Designing an antibody Fv against the RGS domain of human RGS12

How does an antibody grip a mostly helical surface where oily side chains lie among acids and bases? It has to cover the hydrophobic groups without stranding the charges beside them. That is the problem posed by this site on the RGS domain of human Regulator of G-protein signaling 12.

Here is the target: SFERLLQDPVGVRYFSDFLRKEFSEENILFWQACEYFNHVPAHDKKELSYRAREIFSKFLCSKATTPVNIDSQAQLADDVLRAPHPDMFKEQQLQIFNLMKFDSYTRFLKSPLYQECI

And here is the starting binder: VH: EVQLVQSGAEVKKPGASVKVSCKASGYTSDKVYVHWVRQAPGQGLEWIGGILPIFSYTKYRQKFQGRVTMTADTSTSTVYMELSSLRSEDTAVYYCARGPDGDEDSPPQERLEVWGQGTLVTVSS VL: DVQVTQSPSSLSASVGDRVTITCRSSQSLLDNEGDILLSWYLHKPGKAPQLLIYEASNRASGVPDRFSGSGSGTDFTLTISSLQPEDFATYYCMQYLNPFLTFGQGTKVEIK

Modelled complex:
């Protein structure tokens, strides 16, 4: 399953290579960054603030270096960075997870890279 | 069974923007990319980009990045392509197109089986 | 990006002639299920393009038997076995290995 793929470091490496060939590697990078962020303890305000700013500037803001497509209803204003919490990106992470699962993953399963991976 | 109906011809001045609509009639899935392809006079078919309507996910040819925006309204089965900062070389017929739905176990393929009738955009000073 | 290149850019032919158009891809278009992700289109001025061939060799619904496609790997051919008056048009190959679609530059088939 896609969920199991994301838990397997070798599987993730092959899937990331596939996404790079499709010019959509930002999606897995964003998902992974959010996965790490979700597990930062709520009391660790310095790490939360640092990582939230990093994720926002790299993936989500209008001048992001590797932007991901987020539905306009799920767009985040930069004022959320004032009080970050571990679940602040969960909606955006879920949107990108579903995009990957129903689009990229289905093509990956038919790709030569998948055949190499199994 | 599925038809794609596009908005009518447009005449624009350089520097303006144009927004072309593409509405699906009949049964269609919002899980299939809708692509935009154009043909300028004397030129071949040129892929501009595509949108996956269920997620509003877009991919654009590098040449158009920054000037093109594609959006979808899944409630009306309509996608839109907006091209800004128009130049005379953007004069072309613009088509929307899509492939067949996927089946239960297979992703949809991007062979372009269904095409809109085309929309002439003329950019003239 | 995956590039596809057609030849010739144009040709002149008479009704009844056999016409061959080639398309070459910068990389293999084969997936792991054995499908080849290349399609061919016919385009006439004032009309929408029409899908002729998909997966390199499968005729789309309603396409006459005189149209056939072949090839594998990176080299592909569209053949019209006996050219008819309605076949004078421009033909395009297209790769669809991913949603970043690429058309060949086109081959115009003209009446001699």
């Amino acid at each position: 399953s896609f969920e199991r793929l994301l838990q397997d470091p070798v599987g993730v490496r092959y899937f990331s290579d596939f996404l790079r060939k499709e010019f959509s590697e930002e999606n897995i990078l964003f998902w992974q960054a959010c996965e790490y962020f979700n597990h930062v303890p709520a009391h660790d305000k310095k790490e939360l603030s640092y990582r939230a700013r990093e994720i926002f500037s790299k993936f989500l803001c209008s001048k992001a270096t590797t932007p991901v497509n987020i539905d306009s209803q799920a767009q985040l204003a930069d004022d959320v960075l004032r009080a970050p919490h571990p679940d602040m990106f969960k909606e955006q992470q879920l949107q990108i997870f579903n995009l990957m699962k129903f689009d990229s993953y289905t093509r990956f399963l038919k790709s030569p890279l998948y055949q190499e991976c199994i | 069974e599925v038809q794609l109906v596009q908005s009518g011809a447009e005449v624009k001045k350089p520097g303006a923007s144009v927004k072309v609509s593409c509405k699906a009639s009949g049964y269609t899935s919002d899980k299939v990319y809708v692509h935009w392809v154009r043909q300028a006079p004397g030129q071949g078919l040129e892929w501009i980009g595509g949108i996956l309507p269920i997620f509003s996910y877009t991919k654009y040819r590098q040449k158009f990045q920054g000037r093109v925006t594609m959006t979808a309204d899944t409630s009306t089965s309509t996608v839109y392509m907006e091209l800004s900062s128009l130049r005379s070389e953007d004069t072309a017929v613009y088509y929307c197109a899509r492939g067949p739905d996927g089946d239960e176990d297979s992703p949809p393929q991007e062979r372009l089986e269904v095409w809109g009738q085309g929309t002439l955009v003329t950019v003239s000073s | 990006d995956v590039q596809v290149t057609q030849s010739p850019s144009s040709l002149s032919a008479s009704v009844g002639d056999r016409v061959t158009i080639t398309c070459r891809s910068s990389q293999s278009l084969l997936d792991n299920e054995g499908d080849i992700l290349l399609s061919w289109y016919l385009h006439k001025p004032g009309k929408a393009p029409q899908l002729l061939i998909y997966e390199a060799s499968n005729r789309a619904s309603g396409v006459p038997d005189r149209f056939s496609g072949s090839g594998s790997g990176t080299d592909f051919t569209l053949t019209i076995s006996s050219l008819q008056p309605e076949d004078f048009a421009t033909y395009y190959c297209m790769q669809y290995l991913n949603p970043f679609l690429t058309f060949g530059q086109g081959t115009k088939v003209e009446i001699k």

Every structure and outcome here is a computed prediction, untested by experiment. Binder residues carry VH or VL, target residues carry no prefix, and numbering runs sequentially along each chain rather than by an antibody scheme. Each trial modifies the incumbent, the best design so far.

With VH F55N + VH Y57F + VL E33Y, the binder's predicted hold loosens sharply. In the incumbent, VH F55 lies against N98, L99 and F102, VH Y57 hydrogen-bonds to N27, and VL E33 forms a salt bridge with K110. The variant gives up a ring, a hydroxyl and a charge, but it cannot be placed reliably, so we cannot say which loss matters.

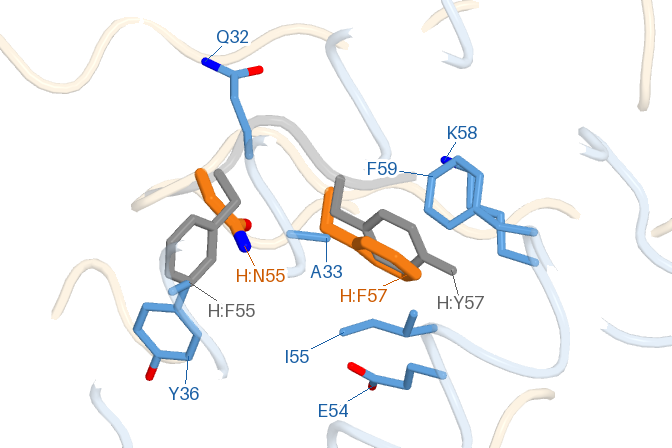
VH Y57F and VH F55N, with the old binder laid onto the new pose, old side chains in gray, new ones in orange, and target residues including Y36, I55 and F59 in blue. Dashes in these pictures mark polar contacts in a single prediction; the text counts only contacts that most of the models share.

Carrying VH T58R + VH P107K, the binder is expected to attach more firmly, and both substitutions stay. VH R58 hydrogen-bonds to N69 as the threonine does. VH P107 rests on T106 and K110, whereas the lysine only grazes K110. These contacts do not explain the gain.

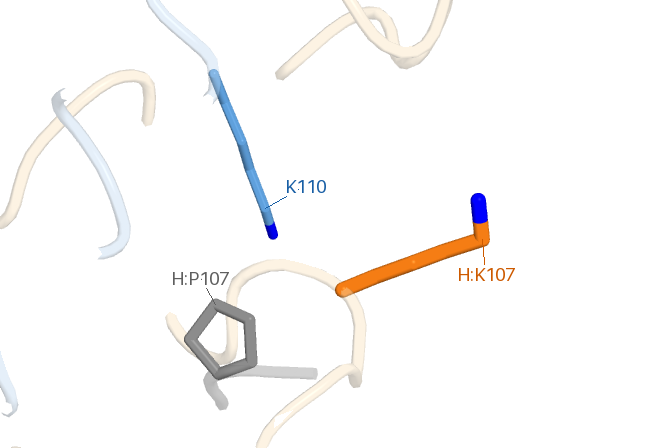
VH P107K beside target K110, with the old binder laid onto the new pose.

For VH K31D + VH S106G + VL E33D, the prediction is far worse. Beforehand, VH K31 leans on F102, while VL E33 presses against K110 and VH S106 brushes it. Afterward, no dependable pose emerges. A charge reversal, a more flexible loop or a shorter acid could each be responsible.

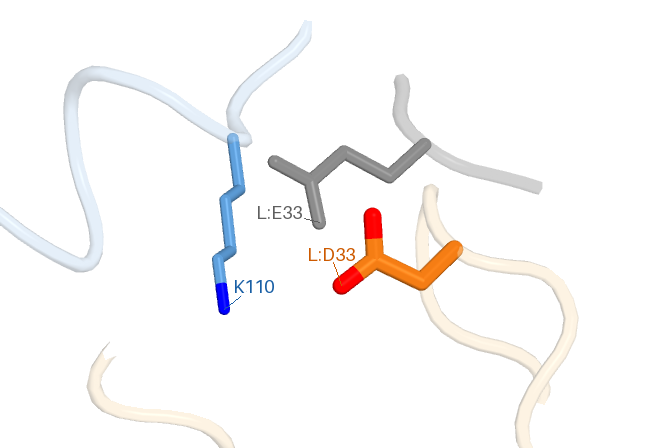
VL E33D beside target K110.

Introduced into the incumbent, VH R58T + VH E110L severely impairs predicted binding. VH R58 hydrogen-bonds to N69, and VH E110 has no steady partner on the target. The variant's placement is uncertain, leaving no new contacts to interpret.

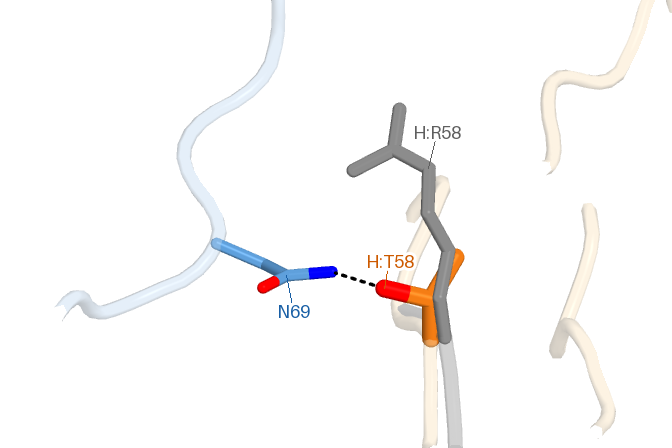
VH R58T beside target N69.

VH R58Y + VL N32S, against the incumbent, is modelled as weaker. The tyrosine keeps the hydrogen bonding to N69 and adds packing there. The serine stays on K110 but loses the asparagine's bond to the L109 backbone. Its shorter reach may be the cost, though neither substitution is tested alone.

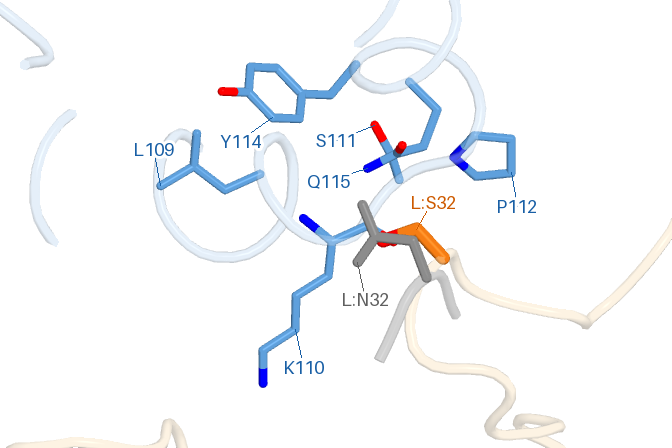
VL N32S with target L109, K110, S111 and Q115.

With VH R58T + VH K107G + VL F100L, the computed hold tightens, giving a new incumbent. VH T58 now scarcely meets N69, which bonds to the VH S56 backbone instead. VL L100 covers F23, as the phenylalanine does. VH position 107 shifts its light touch from K110 to F102 and T106, and neighbouring VH P108 settles onto F102 and D103. Perhaps glycine's backbone freedom lets that loop sit closer.

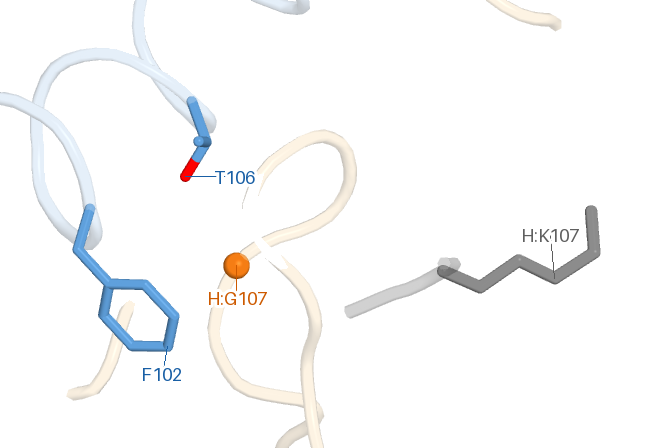
VH K107G near target F102 and T106, with the old binder laid onto the new pose.

Carrying VH E104D + VH E110L + VL L97Y, the binder is predicted to attach more firmly, and all three go forward. VH D104 still skims F102 and T106, VH L110 just reaches R107, and VL Y97 extends a faint contact with R107 toward S111 and P112. Such light contacts leave the cause open. Notice that VH T58 and VH L110, which fare badly together earlier, now share the incumbent: their effect seems to depend on their surroundings.

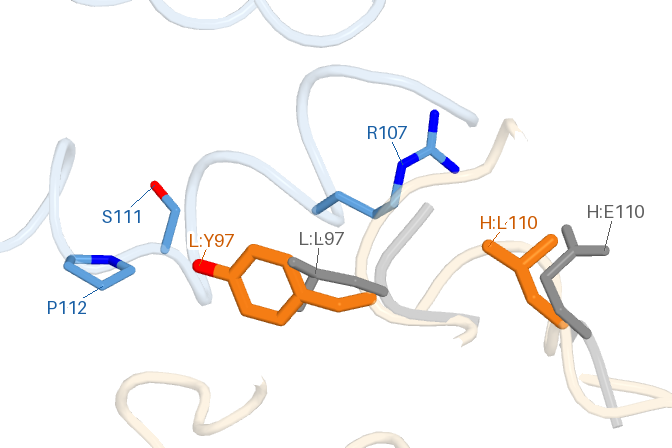
VL L97Y and VH E110L with target R107, S111 and P112.

For VH L52I + VH F55L + VH D104M, the computed call is worse. The isoleucine preserves packing on F102 and D103, and the methionine makes fuller contact with F102. But VH L55 reaches only L99, where the ring also spans N98 and F102, and VH S56 loses its bond to N69. The smaller hydrophobic footprint is a plausible cause.

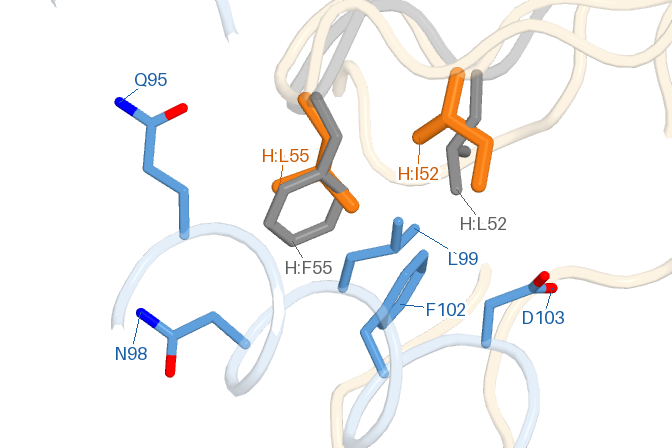
VH F55L and VH L52I with target N98, L99, F102 and D103.

Once introduced, VH Q109E + VL N32T + VL P99A has essentially no effect on predicted binding, and the incumbent stays. VH position 109 has no steady contact either way. The threonine retains bonding to the K110 backbone but loses it at L109 and S111, while the alanine leaves E22 and hardly meets R107. A salt bridge gained between VH K59 and E22 may compensate, although that lysine also nears the positive R107.

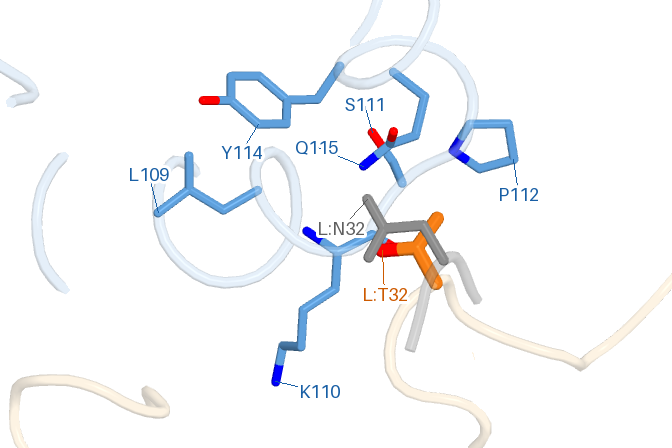
VL N32T with target L109, K110, S111 and Q115.

VH Y33R + VL D31E, set against the incumbent, is predicted to be weaker. Either acid at VL position 31 rests on K110. VH Y33 both hydrogen-bonds to D103 and lies against it; the arginine forms a salt bridge there but brings positive charge close to R107. VH L52 also comes off D103, and VH P108 off F102. Repulsion and lost packing may outweigh the new ion pair.

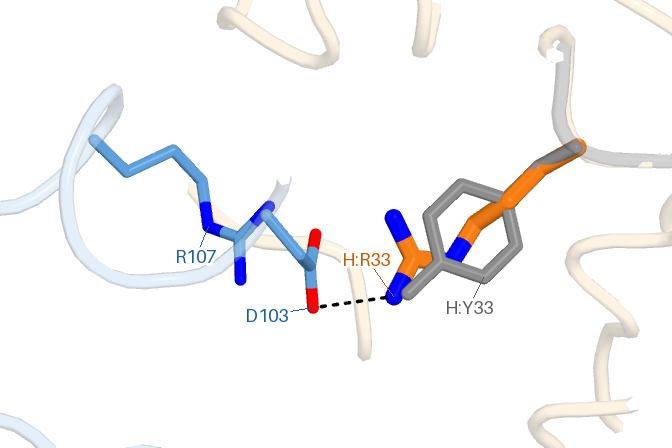
VH Y33R with target D103 and R107.

With VH S106G + VL N32V + VL P99S, the modelled hold loosens greatly. In the incumbent, the VH S106 backbone bonds to K110, VL N32 bonds to the backbone from L109 to S111, and VL P99 sits against E22 and R107. Valine's side chain cannot hydrogen-bond, and the other substitutions may slacken their loops, but without a trustworthy pose this remains conjecture.

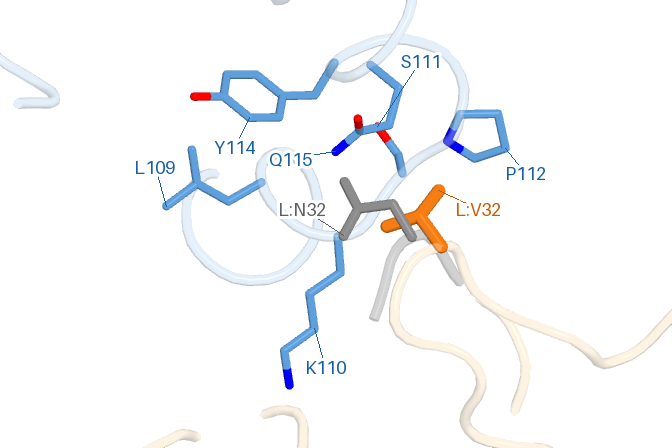
VL N32V with target L109, K110, S111 and Q115.

Carrying VH F55L + VL P99I, the binder is expected to attach far less firmly. Again the leucine keeps L99 and surrenders N98 and F102. The isoleucine keeps E22 but loses R107, and VH P108 leaves D103. The repeated pattern suggests that the ring's breadth matters, though the proline's loss may contribute too.

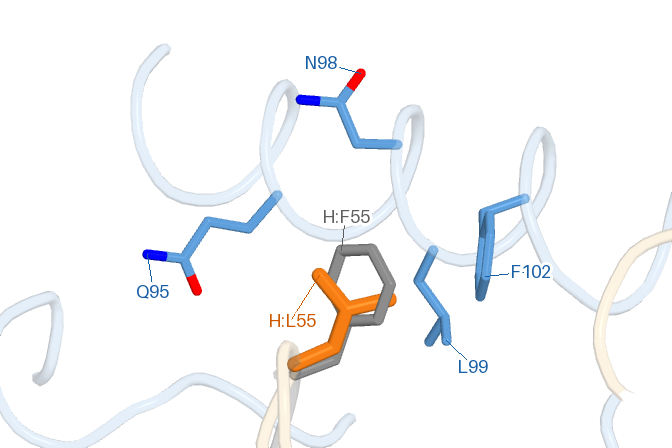
VH F55L with target Q95, N98, L99 and F102.

For VH Y57W + VH D104T, the predicted verdict is far worse. VH Y57 fits against N69 and L99, while VH D104 only brushes F102 and T106. The bulkier indole may not fit, but the new complex is too uncertain to tell.

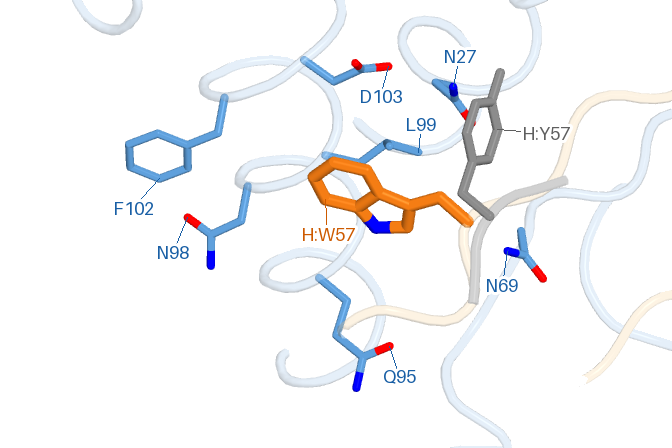
VH Y57W with target N27, N69 and L99.

Introduced together, VL N32V + VL Y97F + VL P99S greatly impairs computed binding, and no reliable arrangement appears. Gone are the amide that bonds to the target backbone, the hydroxyl of a tyrosine near S111, and the proline against E22 and R107. Both trials pairing this valine and serine fare badly, which casts suspicion on the pair without separating them.

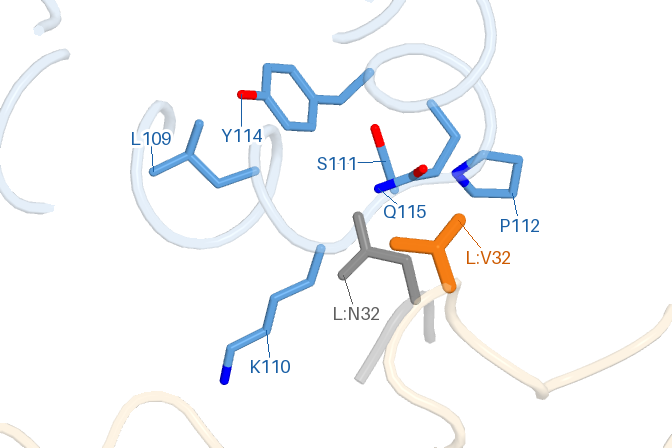
VL N32V beside target L109 through P112.

VH T58Y + VL P99W, versus the incumbent, is modelled as much weaker. The tyrosine gains packing and a backbone hydrogen bond at N69, while the tryptophan bonds to the E22 backbone but leaves R107. Elsewhere, VH L52 loses D103, VH S56 its bond to N69, and VL N32 its side-chain bond to K110. The large rings may win local contacts by displacing the wider interface.

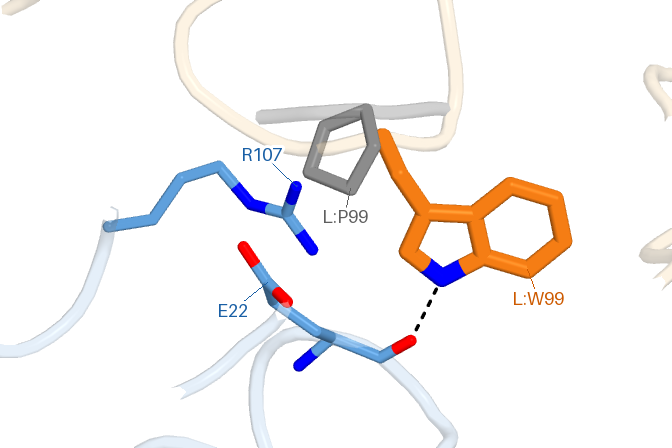
VL P99W with target E22 and R107.

The best design overall comes from the seventh trial and is predicted to bind far better than the start. It differs by VH E104D + VH P107G + VH E110L + VL L97Y + VL F100L, with VH position 58 back at threonine.

Its sequence is: VH: EVQLVQSGAEVKKPGASVKVSCKASGYTSDKVYVHWVRQAPGQGLEWIGGILPIFSYTKYRQKFQGRVTMTADTSTSTVYMELSSLRSEDTAVYYCARGPDGDDDSGPQLRLEVWGQGTLVTVSS VL: DVQVTQSPSSLSASVGDRVTITCRSSQSLLDNEGDILLSWYLHKPGKAPQLLIYEASNRASGVPDRFSGSGSGTDFTLTISSLQPEDFATYYCMQYYNPLLTFGQGTKVEIK

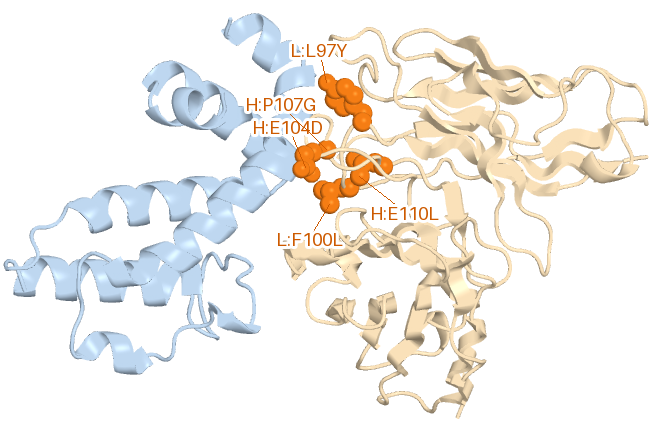
The whole final complex, with the target pale blue, the binder pale orange, and side chains that differ from the start as orange spheres.

So what does this target want? The substitutions come in groups, so each preference is an inference. The predictions favor an aromatic VH F55 across N98, L99 and F102, with VH Y57 against N69 and L99. They favor nonpolar VH L52 and VH P108 over F102 and D103, a flexible glycine at VH 107, and a neutral hydrogen-bond donor, VH Y33, for D103.

On VL, they favor a small polar side chain at position 32 for the backbone around K110, either asparagine or apparently threonine. VL 99 suits compact proline, with alanine seemingly tolerated, and leucine at VL 100 suffices to cover F23. They disfavor designs that shrink VH F55, enlarge VH Y57, put arginine at VH 33 near R107, add bulk at VL 99, or pair VL V32 with VL S99.